Designing a minibinder for a Sphingomonadaceae peptidoglycan endopeptidase

An exposed β-strand poses a mixed chemical problem: backbone groups need hydrogen-bond partners, while greasy and charged side chains sit side by side. Our target, a peptidoglycan endopeptidase from Sphingomonadaceae, presents such a strand, flanked by loops and a helix. The structures and outcomes below are computed predictions, with no measured affinities behind them.

Target sequence: MEEVLGRARALIGVRFRLHGRDPATGLDCVGLVALAIARPDVGPRGYALRMDDPMRAAGWAAAADLMAGTGAAGEIVLLRPAAGQLHLGIANGSGGIVHADAGLGRVVERPGPLPWPVLARWRIKGEG

Starting 63-residue minibinder: PERIDVEVVKETPQDIYFVGVYRDGDKRIETFFVMAFTPELPTREAVIRAAEAWFRSYVKEVQ

Computed backbone of the complex, before any changes:
């Protein structure tokens, strides 16, 4: 379902803030994804994310009950922009992403192709 | 009448930032996006043309 991408696109222009979870004060890549997928925290552990290790990202996906991606728009994409760095974005269906970009200081769309390796894709259950 | 435009708002050696604006009567669509220089798009002019094409496609997608 394209609602995830639509929510992500509505956040384009929001300021980047490391650890940001509120669009009024800023978002990081995790904050953007959390808002795009509209996942309520069913408990304090529902969206506990640490994004410096691929195993932690995979653990987060499992804890958030995400399904493996198929390449569709609106999926969560895990990227490696540099050694020792992980990043998340929302797939736009044309080989790009919507993401909170620390270097650019805001949420932007990058149409694609991506200049970074894609390590994983996930989608939410029930949005098809 | 329909009007579609992309404006460069920032440029770095690797990327050009755009704002796209579409207007048709009361309808208005805007977005902020970034495109890279690539071997296929090695000049500023080529990137701008690609940005215009992408934004036209984006407008159709979100309508």
């Amino acid at each position: 379902m394209e609602e995830v991408l639509g929510r992500a696109r509505a956040l384009i222009g929001v300021r980047f803030r490391l650890h940001g979870r509120d669009p009024a004060t800023g978002l990081d890549c995790v904050g953007l994804v959390a808002l795009a997928i509209a996942r309520p925290d069913v408990g304090p552990r529902g969206y506990a994310l640490r994004m410096d290790d691929p195993m932690r990202a995979a653990g987060w996906a499992a804890a958030a009950d995400l399904m493996a991606g198929t390449g569709a728009a609106g999926e969560i994409v895990l990227l490696r922009p540099a050694a020792g760095q992980l990043h998340l974005g929302i797939a736009n269906g044309s080989g790009g992403i919507v993401h909170a970009d620390a270097g650019l200081g805001r949420v932007v769309e990058r149409p694609g192709p991506l200049p970074w390796p894609v390590l994983a894709r996930w989608r939410i259950k029930g949005e098809g | 009448p329909e009007r579609i435009d992309v404006e460069v708002v920032k440029e770095t050696p690797q990327d050009i930032y755009f704002v796209g604006v579409y207007r048709d009567g009361d309808k208005r669509i805007e977005t902020f996006f970034v495109m890279a220089f690539t071997p296929e798009l090695p000049t500023r002019e080529a990137v701008i043309r690609a940005a215009e094409a992408w934004f036209r496609s984006y407008v159709k997608e979100v309508q």

At the outset, the binder's third strand runs along the target's strand. Binder V34 makes a backbone hydrogen bond with target E109, while binder F32, F33 and M35 rest against target I12, E109 and P111, respectively. The binder's second strand and its helix supply further contacts. Every substitution is in the binder, and each candidate is compared with its parent, the best design up to that point.

1. For the W54K, E61H variant, predicted affinity relative to the parent falls sharply. In the binder's helix, W54 lies against target E109 and P111, and E61 forms a salt bridge with target R9. The candidate has no reliable bound structure. Lysine lacks tryptophan's broad ring and histidine lacks glutamate's negative charge, so either substitution could be responsible.

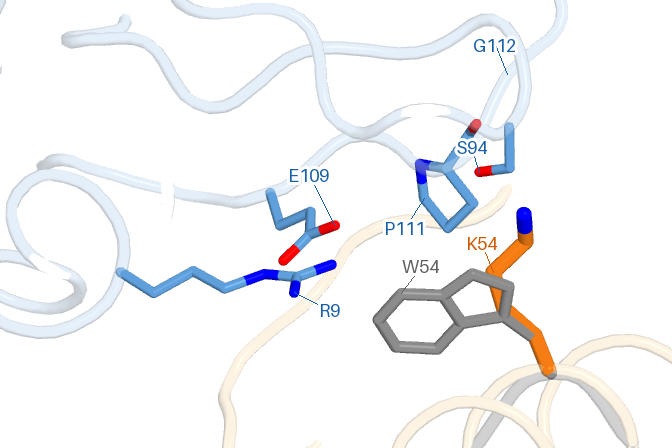
W54K laid onto the parent's pose near target E109 and P111, with the old side chain gray, the new one orange and target residues blue. Dashes in these pictures mark polar contacts in a single prediction; some don't hold up in repeat predictions, and the text doesn't count them.

2. Swapping in D15M and W54M is expected to leave a much weaker binder. D15, on the second strand, pairs with the charge of target R110, which methionine cannot do. At position 54, methionine keeps the hydrophobic character but gives up the flat ring. Again no dependable pose emerges, and again a salt bridge and the tryptophan go together, so their contributions cannot be separated.

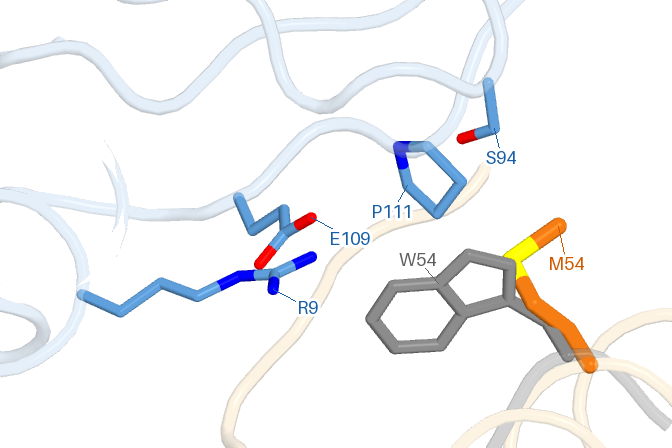
W54M laid onto the parent's pose near target E109 and P111.

3. Incorporating V34D is predicted to reduce affinity. Besides its backbone bond, V34 nestles against target L104 and R110. An aspartate might seem a natural partner for arginine, yet the model cannot place this candidate with confidence. Aspartate favors strands less than valine does and is costly to shield from water, which plausibly explains the loss.

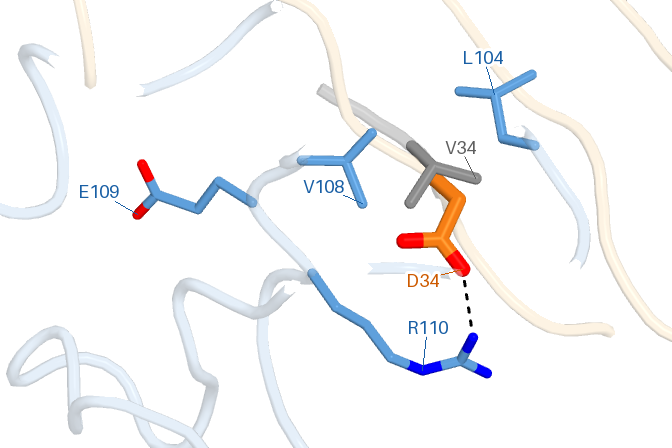
V34D beside target L104, E109 and R110.

4. Predicted affinity for the F33Y variant goes up substantially. The third-strand ring lies against target E109 both before and after gaining its hydroxyl. The new contacts appear elsewhere: binder K10 hydrogen-bonds to the backbone of target G103 and leans on target L104, while binder Y17 hydrogen-bonds to target D101. The benefit may therefore come from a better seating of the whole binder. F33Y is carried forward.

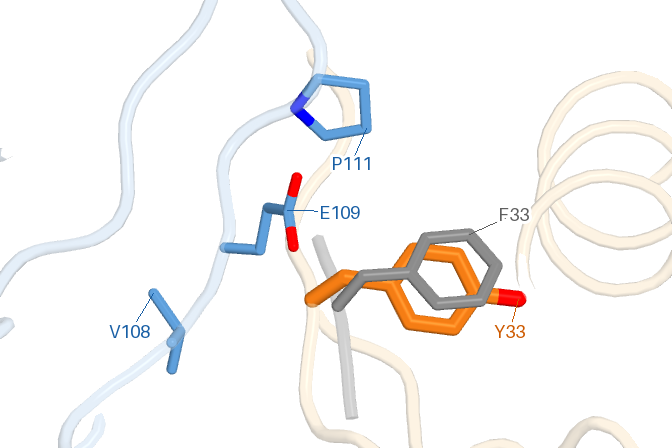
F33Y with target V108, E109 and P111.

5. Adding F32V and Y58I should make binding much weaker. In the current parent, F32 touches target I12, G13 and R106 and makes a backbone hydrogen bond with target E109, while Y58, in the helix, lies against target R9. No trustworthy pose is found. Both substitutions replace a ring with a smaller branched side chain, so lost surface at either position is a reasonable explanation.

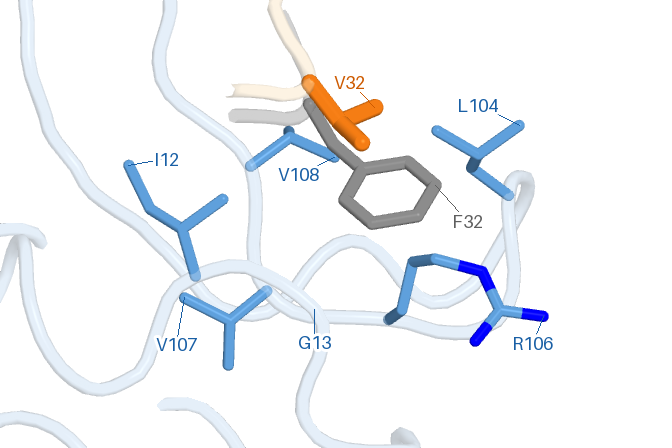
F32V near target I12, G13 and R106.

6. In the F32N, A36E variant, predicted recognition of the target is poorer. Binder A36, on the third strand, only grazes target R110, whereas glutamate forms a salt bridge with it and reaches target P115. Binder W54 also gains a hydrogen bond to target S94. However, N32 keeps only the contact with target I12, losing its backbone bond, and the contacts that binder K10 and Y17 gained in candidate 4 vanish. A new salt bridge does not guarantee a better interface.

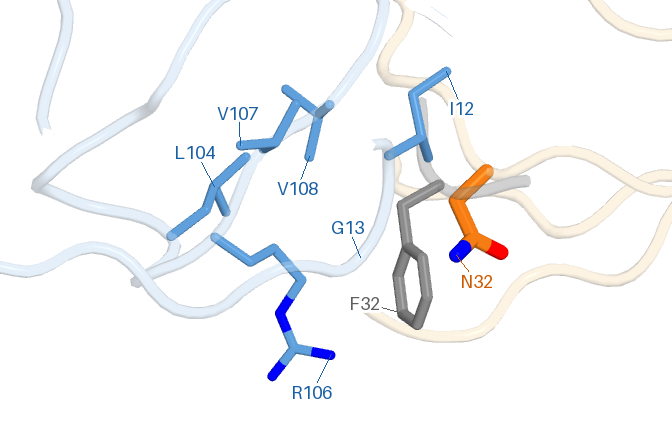
F32N near target I12, G13 and R106.

7. For the Q14H, F32I variant, predicted affinity rises. Binder position 14, in a loop, makes no lasting target contact as either residue. I32 gives up target G13 and R106 but keeps I12, adds V108 and preserves the backbone bond with E109. A strand-favoring, greasy side chain meeting two aliphatic partners is the likelier source of the gain, although it is not tested alone. Both substitutions enter the parent.

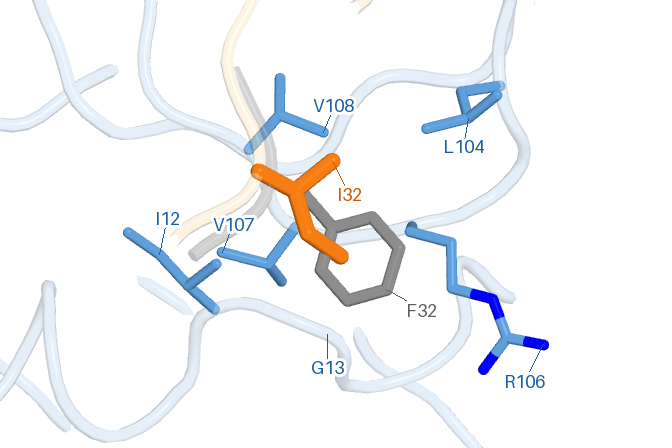
F32I with target I12 and V108.

8. Swapping in M35I should leave an about equally good binder. Methionine on the third strand rests on target P111, which the shorter isoleucine only brushes. Close packing here seems to matter little, or isoleucine's preference for strands may offset the loss. The parent keeps M35.

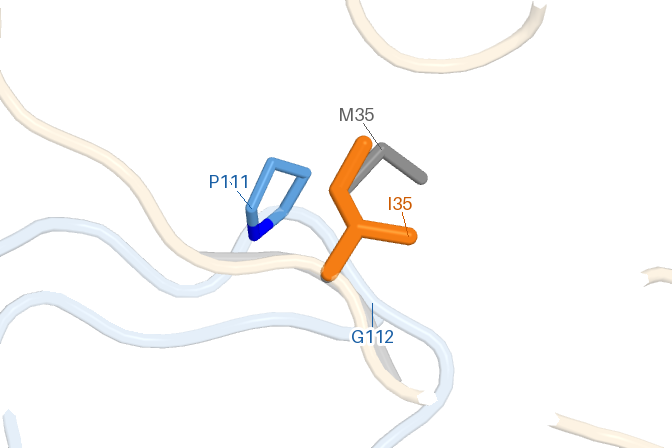
M35I beside target P111 and G112.

9. Incorporating A36N is not expected to alter affinity appreciably. Alanine sits just within reach of target R110 and P115, and asparagine settles against P115 without a hydrogen bond to the target. That extra contact apparently adds little, and the parent is unchanged.

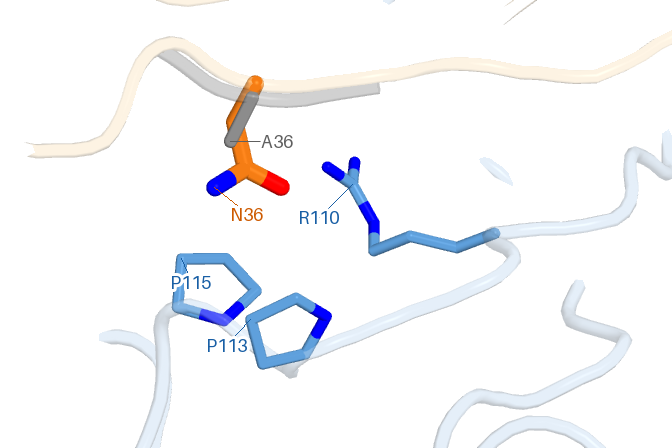
A36N near target R110, P113 and P115.

10. Predicted affinity for the K10W, E61M variant goes down steeply. K10, on the first strand, bonds to the backbone of target G103 and lies along target L104, while E61 pairs with target R9. Both charged side chains become hydrophobic, and the binder's placement becomes uncertain. Added greasy surface seems a poor exchange for these polar interactions, though either loss could dominate.

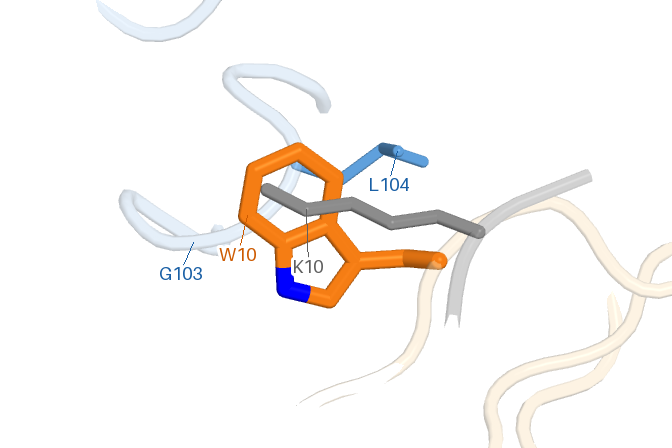
K10W laid onto the parent's pose near target G103 and L104.

11. Adding V34I and A36L should weaken binding greatly. V34 sits against target R110 where the strands pair, and A36 lightly touches target R110 and P115. Both side chains grow, and no convincing complex results. Crowding around the arginine is possible, but position 36 accepts asparagine, so its size alone is an incomplete explanation.

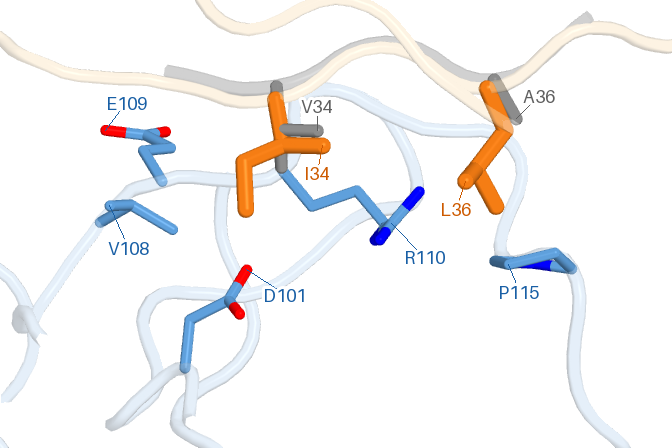
V34I and A36L laid onto the parent's pose near target E109, R110 and P115.

12. In the T31V, Y33F variant, predicted recognition is far poorer. On the third strand, V31 makes fuller contact with target I12 than threonine does, and F33 covers target E109 and P111 just as tyrosine does. Each substitution removes a hydroxyl, but the contacts do not account for the decline.

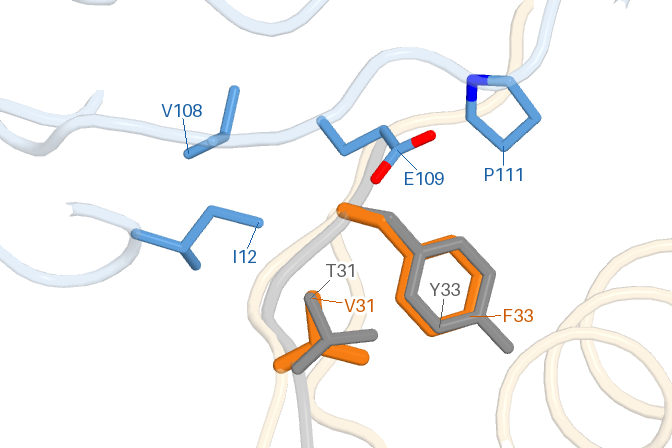
Y33F and T31V with target I12, E109 and P111.

13. For the Y17R, W54N variant, predicted affinity falls sharply. Y17, on the second strand, hydrogen-bonds to target D101 and lies against it and L104. In this parent, W54 bonds to target S94 as well as covering E109 and P111. The candidate lacks a credible pose. Both replacements can donate hydrogen bonds, which suggests that aromatic shape matters at one or both positions.

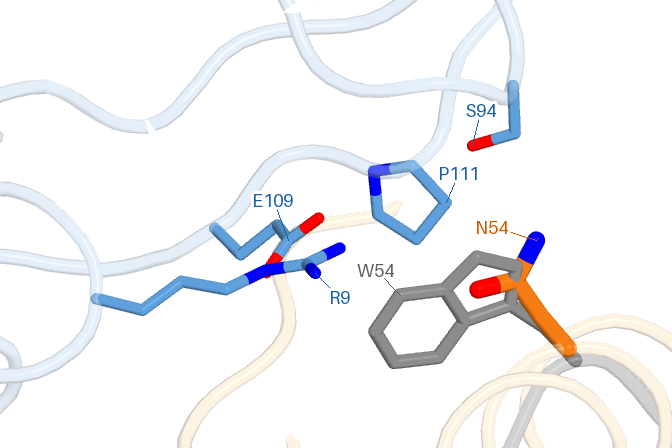
W54N laid onto the parent's pose near target S94, E109 and P111.

14. Swapping in V34Y and E61H is predicted to leave a far weaker binder. A bulky ring replaces the compact valine beside target R110, and the helix loses its negative partner for target R9. The model finds no secure arrangement. Crowding of the paired strands and loss of the salt bridge are both plausible causes.

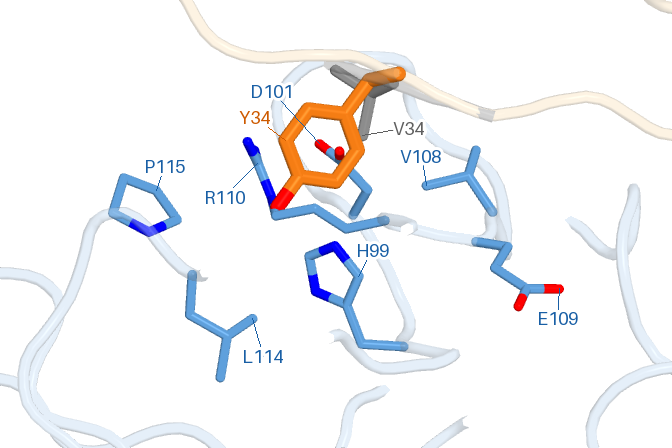
V34Y laid onto the parent's pose near target D101, E109 and R110.

15. Incorporating I32V and Y58S is expected to reduce affinity greatly. Valine offers one carbon fewer to target I12 and V108, and serine removes the ring that lies against target R9. The bound structure is unresolved. As in candidate 5, valine at 32 arrives together with the loss of Y58, so we cannot judge it separately.

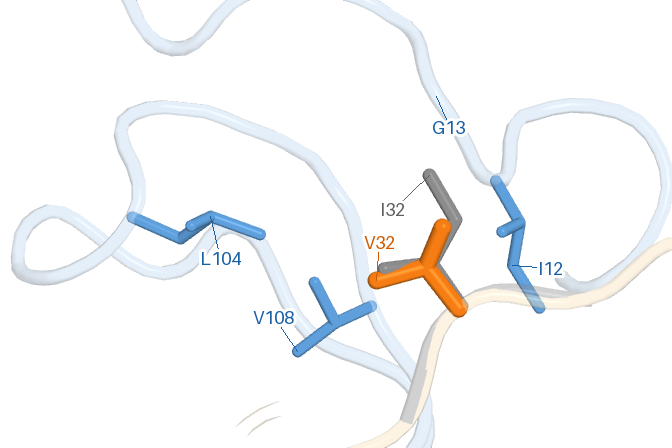
I32V laid onto the parent's pose near target I12 and V108.

16. Predicted affinity for the I32Y, V34P variant goes down markedly. Both parent residues make backbone hydrogen bonds with target E109, and the candidate yields no reliable pose. Proline has no backbone NH and distorts strands, making it the natural suspect, although tyrosine may also fit poorly against target I12 and V108.

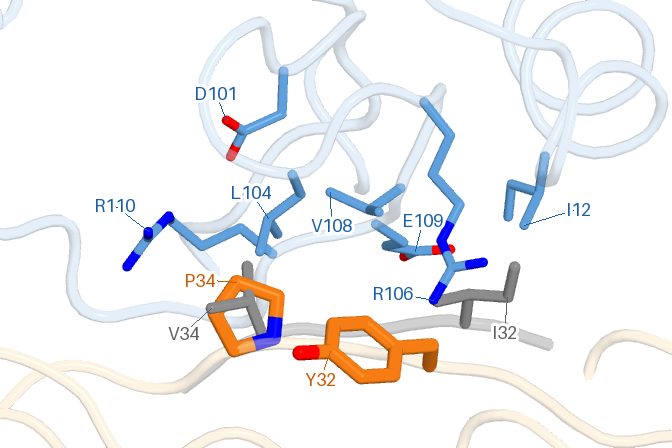
V34P and I32Y near target I12, V108, E109 and R110.

17. Adding K10F and V62Q should make binding much weaker. F10 still touches target L104 but cannot make lysine's hydrogen bond to the backbone of target G103, and the binder shifts position. Residue 62, in the helix, only skims target R9 in either form. This points tentatively to the lysine's bond as an anchor.

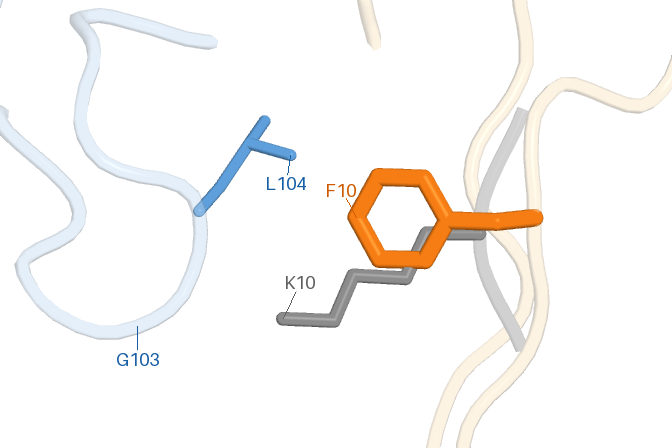
K10F beside target G103 and L104.

18. In the D15E, V62K variant, predicted recognition is essentially intact. E15 preserves the salt bridge with target R110, though it brings its charge near the similarly negative target D101. K62 loses valine's faint contact with target R9. Keeping an acid at 15 appears sufficient here, and neither substitution is carried forward.

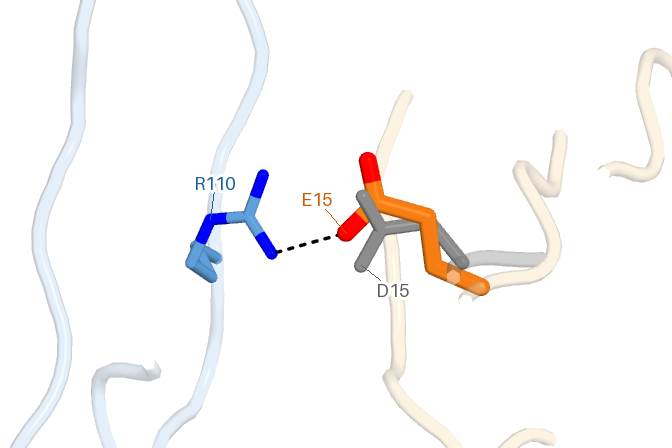
D15E beside target R110.

19. For the Y33F, A36N variant, predicted affinity rises. F33 retains the contacts with target E109 and P111, while N36 rests on target P115 and now hydrogen-bonds to target R110. A36N alone is neutral in candidate 9, and Y33F with T31V fares badly in candidate 12, so the gain seems to depend on the combination. The tyrosine hydroxyl is evidently dispensable in this setting. Both substitutions are kept.

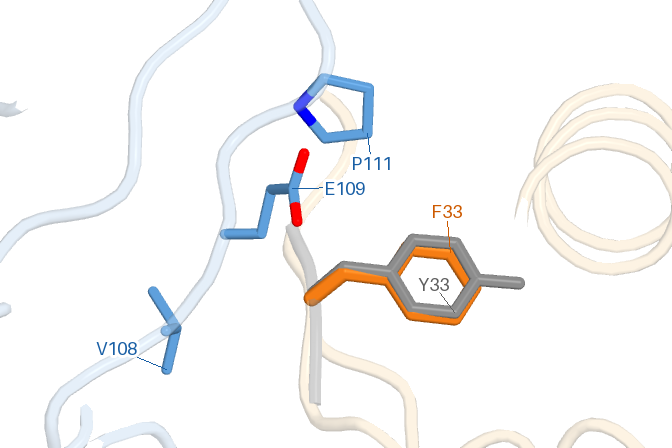
Y33F with target V108, E109 and P111.

Candidate 19 is the best design overall, with a confidently modelled interface and much stronger predicted binding than the start. It carries Q14H, F32I and A36N, position 33 having returned to phenylalanine.

Final minibinder: PERIDVEVVKETPHDIYFVGVYRDGDKRIETIFVMNFTPELPTREAVIRAAEAWFRSYVKEVQ

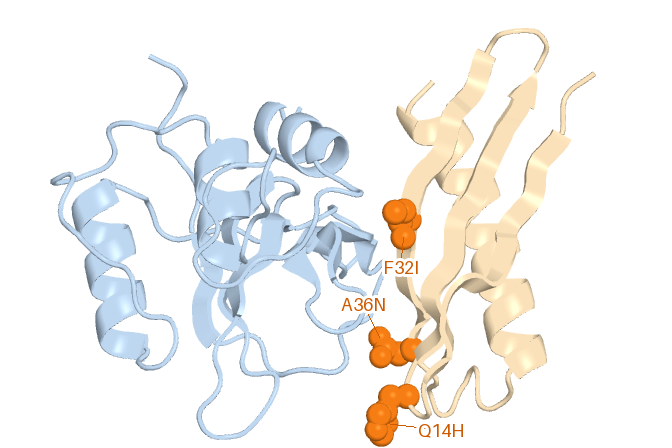
The whole final complex, with the target pale blue, the binder pale orange and side chains that differ from the start as orange spheres.

What does this target want from a binder? The predictions favor a strand that pairs with target E109 through the backbones of binder positions 32 and 34. They favor isoleucine at 32 against target I12 and V108, an aromatic ring at 33 over target E109 and P111, and a compact valine at 34. Position 35 accepts methionine or isoleucine, and asparagine at 36 suits target R110 and P115 when position 33 is phenylalanine.

Around that strand, the predictions favor keeping binder K10 for the backbone of target G103, an acid at 15 for target R110, and Y17 for target D101 and L104. In the helix, they favor W54 over target E109 and P111, with Y58 and E61 meeting target R9. Most of these preferences come from paired substitutions, so their individual weights are uncertain. The changes to avoid, by these predictions, are aspartate, proline or extra bulk at 34, removal of the rings at 17, 54 and 58, and exchange of the charged anchors for hydrophobic side chains.